The target is a TetR family transcriptional regulator C-terminal domain-containing protein from Actinacidiphila glaucinigra, possibly a single domain of it.

Target sequence: MEMVADLVEYNATRPGVVQVFAVLAGDSVTGDHPAREYFRDRYTRVRRWAADSLRAQYGDRLPGGLTPEQAAPLLVAVMDGLQLQWLHDPGAVDMPAVFRHFVTLLDPGRGDGETGGA

Starting minibinder, 94 residues: GPESLIERYLRKVESLAELAEENLDRYHDEHPGDDFDPEELAAMVRSLRETSIRRLRRIAAEAASGSLSPEEVEEKVEYIRSRFADVVERVYRA

Structure prediction before any mutation:
Amino acid sequence: MEMVADLVEYNATRPGVVQVFAVLAGDSVTGDHPAREYFRDRYTRVRRWAADSLRAQYGDRLPGGLTPEQAAPLLVAVMDGLQLQWLHDPGAVDMPAVFRHFVTLLDPGRGDGETGGA
Amino acid sequence: GPESLIERYLRKVESLAELAEENLDRYHDEHPGDDFDPEELAAMVRSLRETSIRRLRRIAAEAASGSLSPEEVEEKVEYIRSRFADVVERVYRA
Repeated sequence: MEMVADLVEYNATRPGVVQVFAVLAGDSVTGDHPAREYFRDRYTRVRRWAADSLRAQYGDRLPGGLTPEQAAPLLVAVMDGLQLQWLHDPGAVDMPAVFRHFVTLLDPGRGDGETGGA
Repeated sequence: GPESLIERYLRKVESLAELAEENLDRYHDEHPGDDFDPEELAAMVRSLRETSIRRLRRIAAEAASGSLSPEEVEEKVEYIRSRFADVVERVYRA
């Protein structure tokens, strides 16, 4: 399943919307910003979605002893970081391709003679 | 007084929310078949409106109990208004 990579590719077609969320996600960490609760809740939903997607695609055990719930914040962090770099310079980072490559590093069959074969 | 000030800012928040919804309706008309972006932006605006209203009402209660000075009330209310207006402006330009 490539649902997470498809989202990044979709976002690449919508730079204005990506920018709104990226700027407000940063701004909302300060003071008593009215978007603070919204972004706290949004990050909770996105991490849950990421964990469910990883579990559906790769199962309960990921490389390095990670569970999907432990890997989810890492996946979201990579998405956010790539989007910021891409917003500054779209030509410098092939955001969908780099992200797709990162996701393949979470495949438990990658560094093993295929444990599922046992 | 502080309640009159807060009621004025509540009306401003409502007007800004209305403007944001009109802008999102225009975006939807210009991009038929793209339901994701208008829906998520609209949900964000609605959530921020609810939070802003809730916080303004809390400030009114704190002012009535004497736990905030008039200067603190004005500062807190203006902070909320300016942050919400910034969000509406960014949605308009998206």

The target's site has a hydrophobic middle formed by helical residues, including Val17, Val20, Phe21, Leu24, Ala35 and Tyr38. Around it lie Tyr10, basic Arg14, Arg42 and Arg45, acidic Glu37, and a loop carrying Asp32, His33 and Pro34. All structures and binding changes here come from a computer model's assessment of each variant, not from measurement.

## Step 1: S47M

What happens when binder Ser47, on helix 2 against target Tyr38, becomes methionine?

Prediction: S47M is predicted to diminish binding greatly. The model cannot place the binder reliably, perhaps because a long side chain lacks room beside the tyrosine ring.

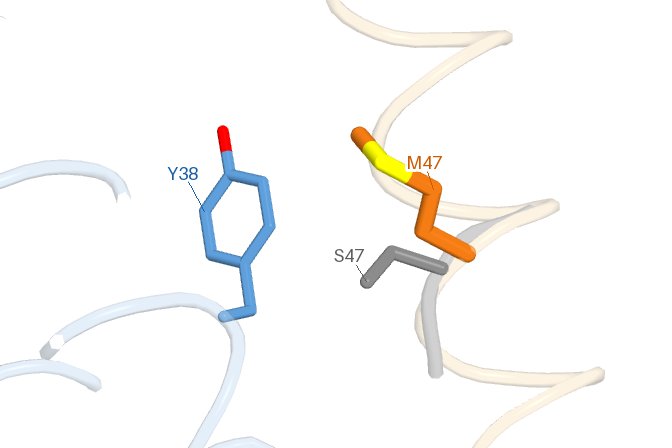
S47M overlaid on the earlier pose, with the old side chain gray, the new one orange and target Tyr38 blue. In every panel, a dashed line is a polar contact in that particular model; the text goes by what most predictions agree on, which may be fewer bonds.

## Step 2: L48Q

Binder Leu48, on helix 2, rests against target Ala35 and Tyr38. How does glutamine fare there?

Prediction: Modelled binding diminishes sharply, and no dependable complex emerges. A polar amide probably suits this hydrophobic patch poorly.

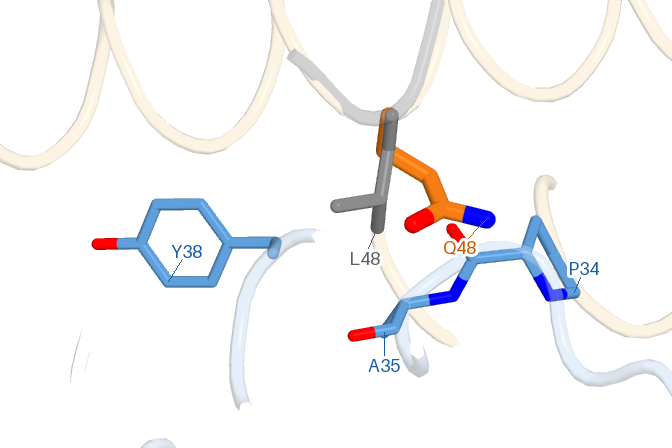
L48Q overlaid on the earlier pose, near target Pro34, Ala35 and Tyr38.

## Step 3: E40F

On helix 2, binder Glu40 touches target Phe21 and forms a salt bridge with Arg42. What does phenylalanine do in its place?

Prediction: It is expected to diminish binding greatly, leaving the binder's position uncertain. Losing the charge pair and adding a bulky ring may both contribute.

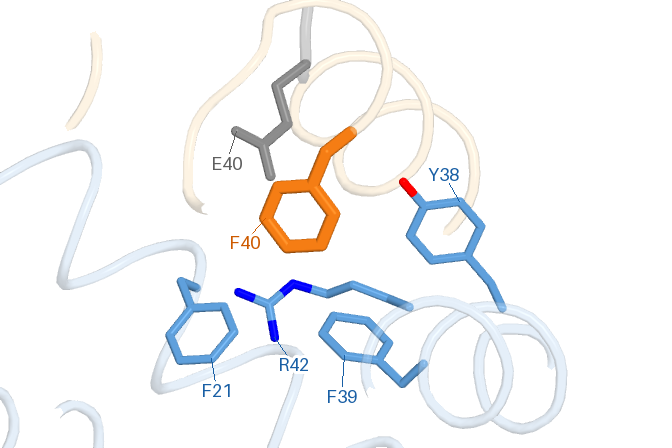
E40F beside target Phe21, Tyr38 and Arg42.

## Step 4: R90L

What if binder Arg90, which lies on helix 3 against target Val23 and Leu24, becomes leucine?

Prediction: Computed binding is about unchanged, and the substitution is not kept. Leu90 retains both contacts, and it and binder Leu41 now reach target Val20, while binder Asp86 no longer sits near the like-charged target Asp27. Arginine's hydrocarbon stem may be what matters here, and leucine can supply a similar surface.

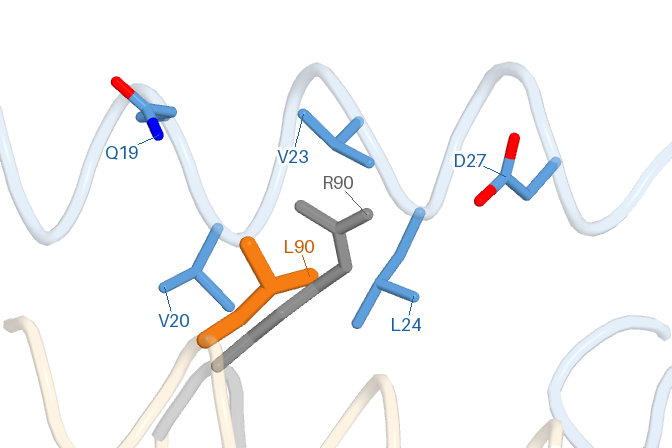
R90L with target Val20, Val23, Leu24 and Asp27.

## Step 5: D34M/E40S/L48E/R55E

The binder's loop residue Asp34 hydrogen-bonds to target Tyr10. Along helix 2, Glu40 pairs with target Arg42, Leu48 meets target Ala35 and Tyr38, and Arg55 pairs with target Asp32. What follows from replacing all four?

Prediction: The set is predicted to diminish binding severely, with no reliable docking. Removing salt bridges and putting a charge on a hydrophobic patch are both plausible causes.

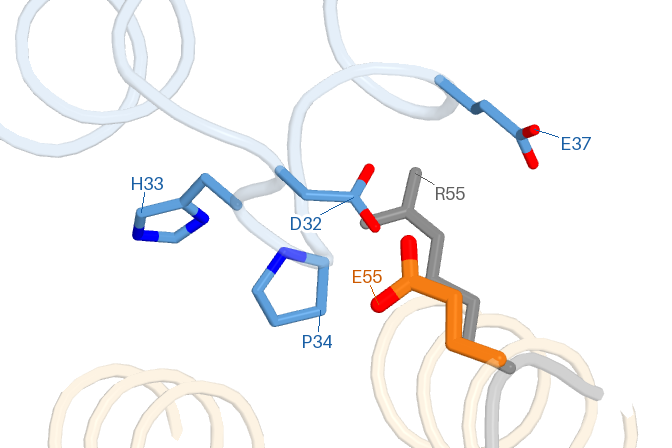
R55E overlaid on the earlier pose, near target Asp32, His33 and Glu37.

## Step 6: L48Y

How does tyrosine compare with binder Leu48 against target Ala35 and Tyr38?

Prediction: Binding is greatly diminished in the model, and the arrangement is uncertain. Taken with glutamine's result, this suggests a snug spot that tolerates neither polarity nor extra bulk.

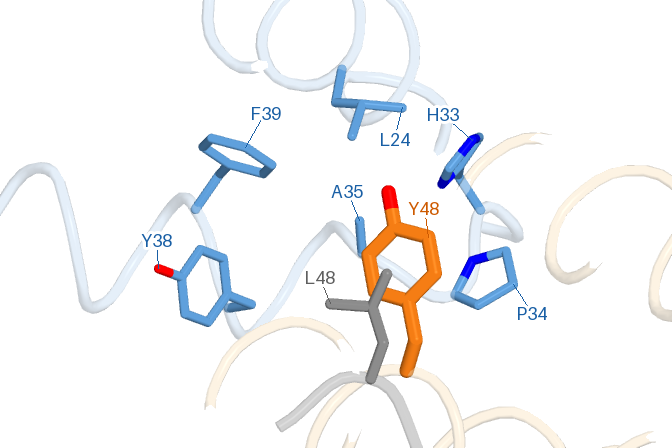
L48Y among target Leu24, Ala35, Tyr38 and Phe39.

## Step 7: D34Q/E40V/S47M/R83Y

Binder Arg83, on helix 3, leans on target His33 and Pro34. What if it changes along with binder Asp34, Glu40 and Ser47, the partners of target Tyr10, Arg42 and Tyr38?

Prediction: Expected binding diminishes steeply, and the new contacts cannot be trusted. S47M was damaging alone and could account for this, so little can be inferred about the others.

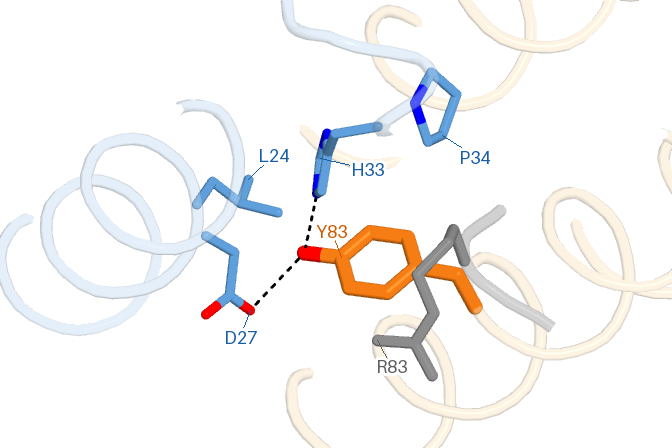
R83Y near target Leu24, Asp27, His33 and Pro34.

## Step 8: R55V

Binder Arg55 forms a salt bridge with target Asp32 and hydrogen-bonds to the backbone of Asp32 and His33. What is the effect of valine?

Prediction: R55V is predicted to diminish binding. Val55 makes no lasting contact with the target, probably because it lacks the reach, charge and hydrogen-bond donors that let arginine hold this loop.

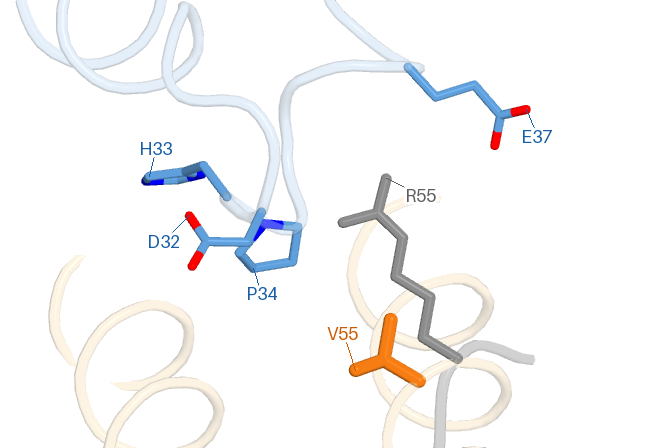
R55V with target Asp32, His33, Pro34 and Glu37.

## Step 9: Y27L/M44W/T51V/R83K

Binder Met44, on helix 2, nestles among target Phe21, Leu24, Tyr38 and Phe39. Binder Thr51 and Arg83 touch target Pro34, while Tyr27, on helix 1, has no regular target partner. How does changing them together turn out?

Prediction: The combination greatly diminishes computed binding and yields no convincing complex. Tryptophan may overfill methionine's space, though it is not tested alone.

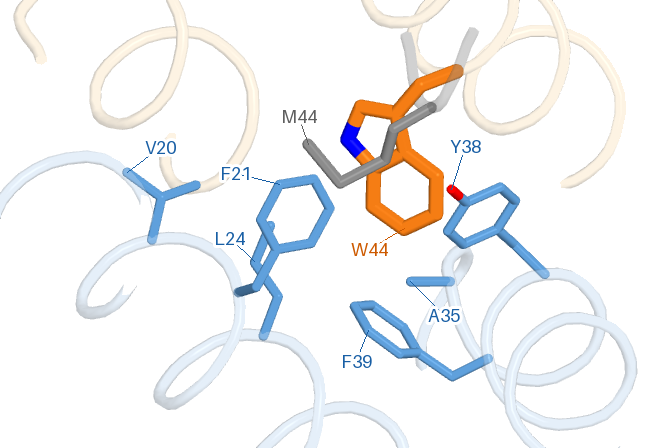
M44W among target Phe21, Leu24, Tyr38 and Phe39.

## Step 10: T51R

What does arginine do in place of binder Thr51, which sits on helix 2 against target Pro34?

Prediction: Binding is predicted to diminish. Arg51 forms salt bridges with target Glu37 and Asp41 but leaves Pro34, and binder Asp34 loses its hydrogen bond to target Tyr10. The new charge pairs apparently do not repay the disturbed fit.

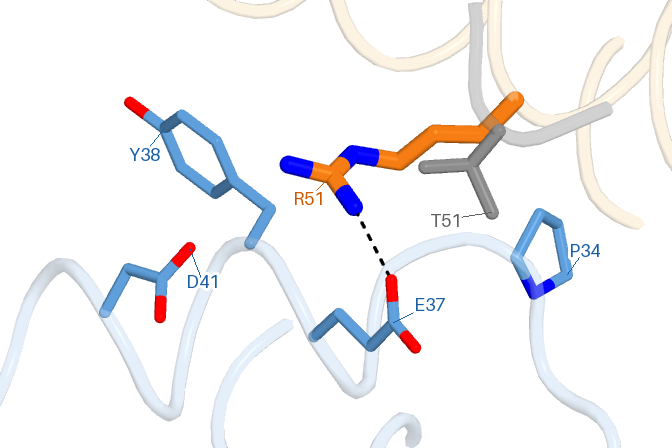
T51R with target Pro34, Glu37 and Asp41.

## Step 11: L48E

What happens when glutamate alone replaces binder Leu48, next to target Ala35 and Tyr38?

Prediction: Modelled binding is again sharply diminished, with no settled placement. Burying a carboxylate means stripping away its water, a likely penalty here.

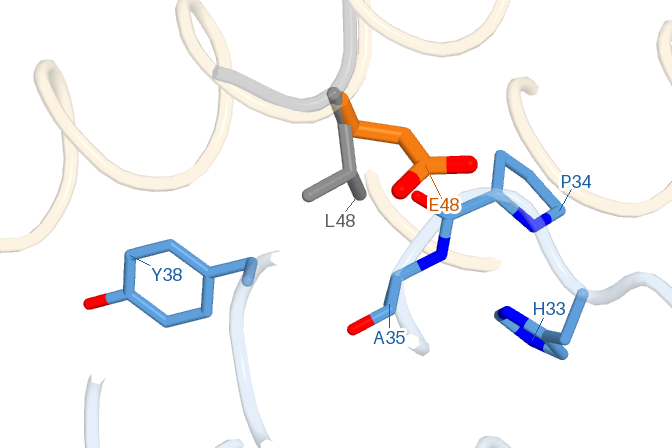
L48E overlaid on the earlier pose, near target Ala35 and Tyr38.

## Step 12: D34M

Binder Asp34 hydrogen-bonds to target Tyr10. How does methionine compare?

Prediction: Predicted binding holds about level, and Asp34 stays. Met34 gives up the hydrogen bond and only grazes target Thr13, which suggests that this bond contributes little.

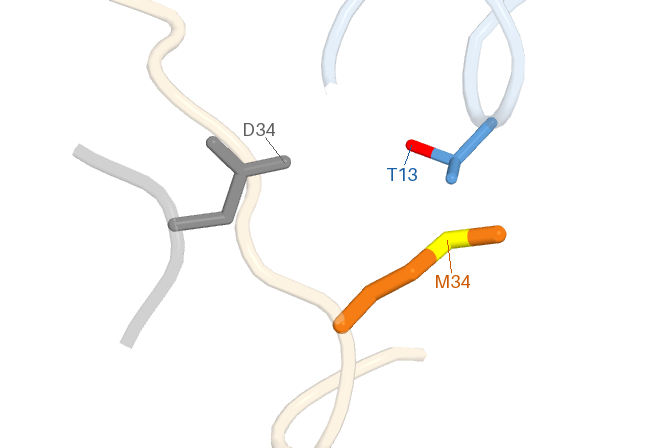
D34M near target Thr13, with the old binder overlaid on the new pose.

## Step 13: F36Q/L41D/M44R/R55V

On binder helix 2, Phe36 touches target Tyr10, Leu41 and Met44 meet target Phe21, and Arg55 holds target Asp32. What comes of substituting them all?

Prediction: These changes are expected to diminish binding greatly, and the model finds no reliable fit. Beyond the cost of R55V, charges facing the hydrophobic middle probably add to the loss.

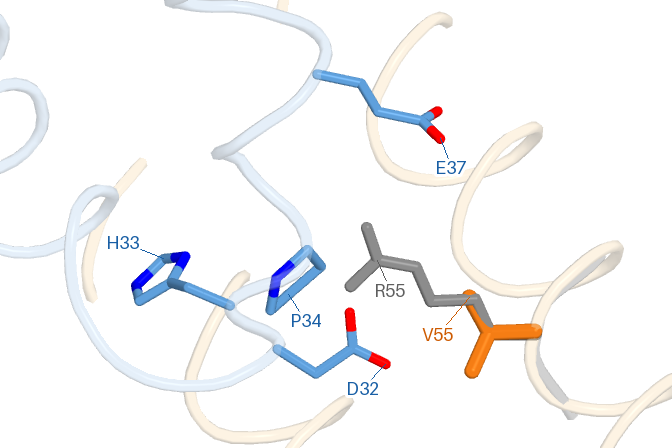
R55V overlaid on the earlier pose, beside target Asp32 and His33.

## Step 14: T51Y

What if binder Thr51, against target Pro34, becomes tyrosine?

Prediction: T51Y strongly diminishes computed binding and leaves the complex ill-defined. As with arginine, the side chain may be too large for such a close approach to the proline.

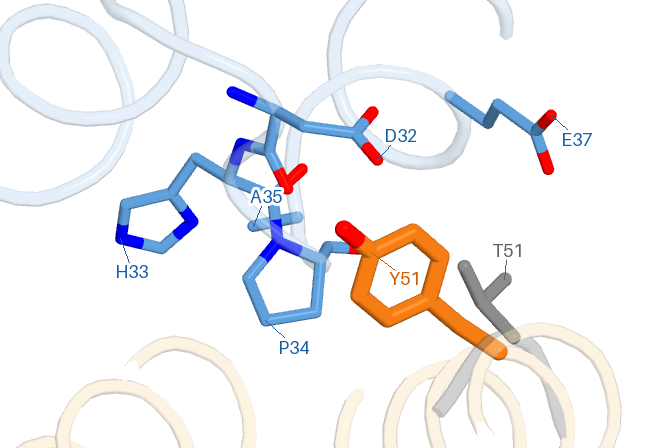
T51Y overlaid on the earlier pose, near target His33, Pro34 and Glu37.

## Step 15: D34K/L41F/M44S/A94Q

Binder Asp34 bonds to target Tyr10, binder Leu41 and Met44 cover target Phe21, and the binder's terminal Ala94 brushes target Gly16 and Val20. How do their replacements fare together?

Prediction: Binding is predicted to diminish greatly, with no trustworthy geometry. Reshaping the hydrophobic pair at 41 and 44 is a plausible cause, but the effects cannot be separated.

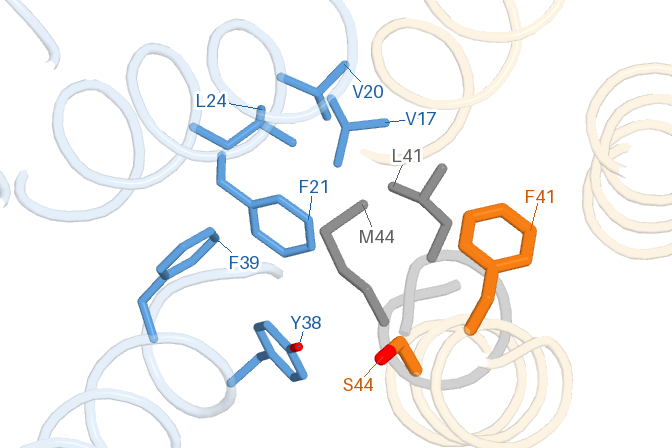
L41F/M44S overlaid on the earlier pose, near target Phe21, Leu24 and Tyr38.

## Step 16: A94D

Binder Ala94 only just reaches target Gly16 and Val20. What does aspartate do there?

Prediction: It diminishes modelled binding. Asp94 finds no stable partner, and binder Asp37 loses contact with target Val17. This nonpolar surface seems to offer a charge little.

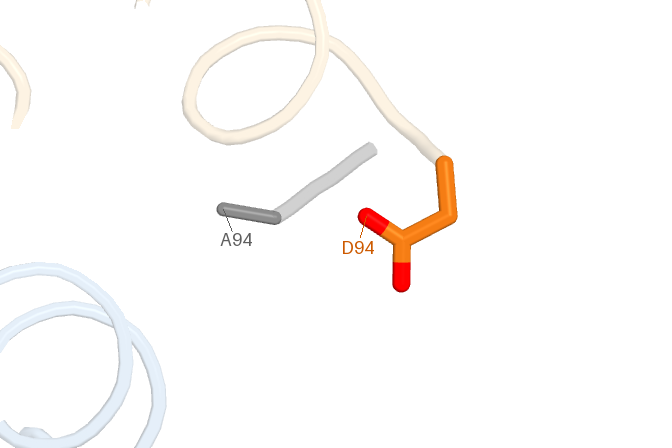
A94D, with the old binder overlaid on the new pose and no target residue close enough to draw.

## Step 17: A94L

And what does leucine do in place of binder Ala94, at the edge of target Gly16 and Val20?

Prediction: A94L is predicted to boost binding greatly, and it replaces the starting sequence as the best design so far. Leu94 settles against target Gly16 and Val17, although binder Asp37 loses its packing against target Arg14. The larger nonpolar side chain probably covers surface that glycine leaves open and alanine hardly reaches.

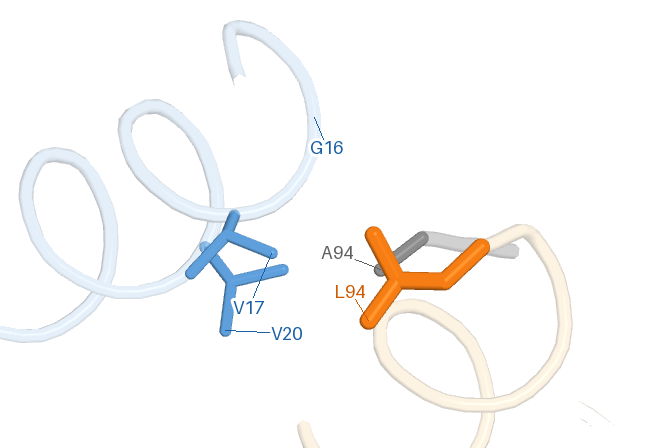
A94L with target Gly16, Val17 and Val20.

## Step 18: L24V

With Leu94 in place, what if the binder's own Leu24, on helix 1 and without sustained target contact, becomes valine?

Prediction: Computed binding gets a boost, and L24V is carried forward. Val24 makes no sustained contact either, so the contacts do not explain the gain.

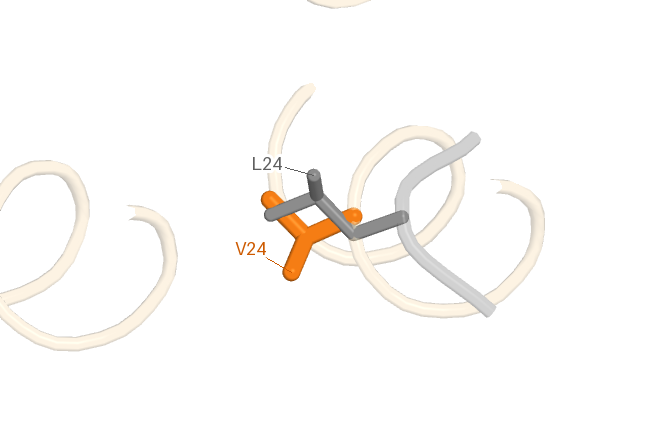
L24V, with no target residue close enough to draw.

## Step 19: D34Q/A43R/M44L/T51A

In the best design so far, Asp34 bonds to target Tyr10, Ala43 on helix 2 skims target Tyr38, Met44 meets target Phe21, Leu24 and Tyr38, and Thr51 touches target Pro34. What does changing these four do?

Prediction: Together they are predicted to boost binding, and all are kept. Gln34 retains the hydrogen bond and also lies against Tyr10. Arg43 rests on target Tyr38 and Arg45, despite the latter's like charge. Leu44 keeps only Tyr38, and Ala51 still meets Pro34. Binder Glu40 gains a salt bridge to target Arg45, while binder Arg55 regains one to target Asp32 and touches Pro34. Smaller side chains at 44 and 51 may let the helix seat better, but no single substitution can be credited.

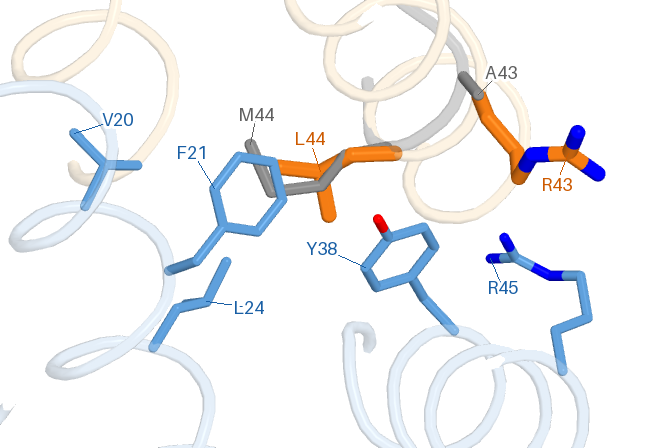
A43R/M44L with target Phe21, Leu24, Tyr38 and Arg45.

## Which design comes out best?

The overall best carries L24V/D34Q/A43R/M44L/T51A/A94L. It is predicted to bind far better than the start, with a confidently modelled interface.

Final sequence: GPESLIERYLRKVESLAELAEENVDRYHDEHPGQDFDPEELARLVRSLREASIRRLRRIAAEAASGSLSPEEVEEKVEYIRSRFADVVERVYRL

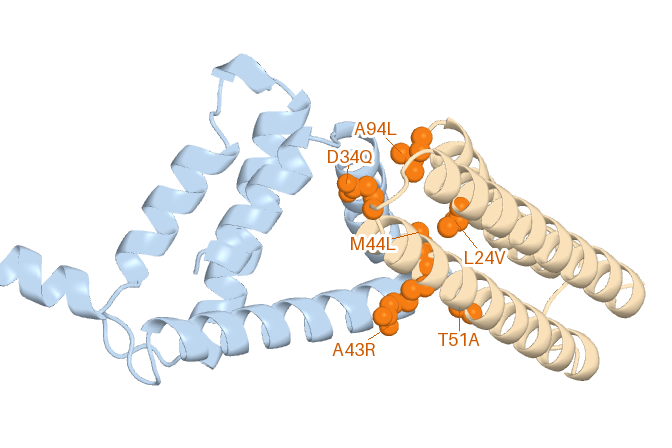
The final complex, with the target pale blue, the binder pale orange and side chains that differ from the start as orange spheres.

## What does this target want from a binder?

The predictions favor a helix that lays medium-sized hydrophobic side chains across the site's middle: binder Leu41 on target Phe21, Leu44 on Tyr38, and Leu48 on Pro34 and Ala35. Small residues appear to suit binder positions 47 and 51. Leucine at 94, covering target Gly16, Val17 and Val20, gives the largest predicted gain from one substitution.

At the rim, they favor complementary charges, with binder Glu40 facing target Arg42 and Arg45, and binder Arg55 holding the target's Asp32 loop. Binder positions 34 and 90 seem more tolerant.

They disfavor polar, charged or aromatic replacements at 48, bulk at 47 or 51, aspartate at 94, and trading the charges at 40 or 55 for nonpolar side chains.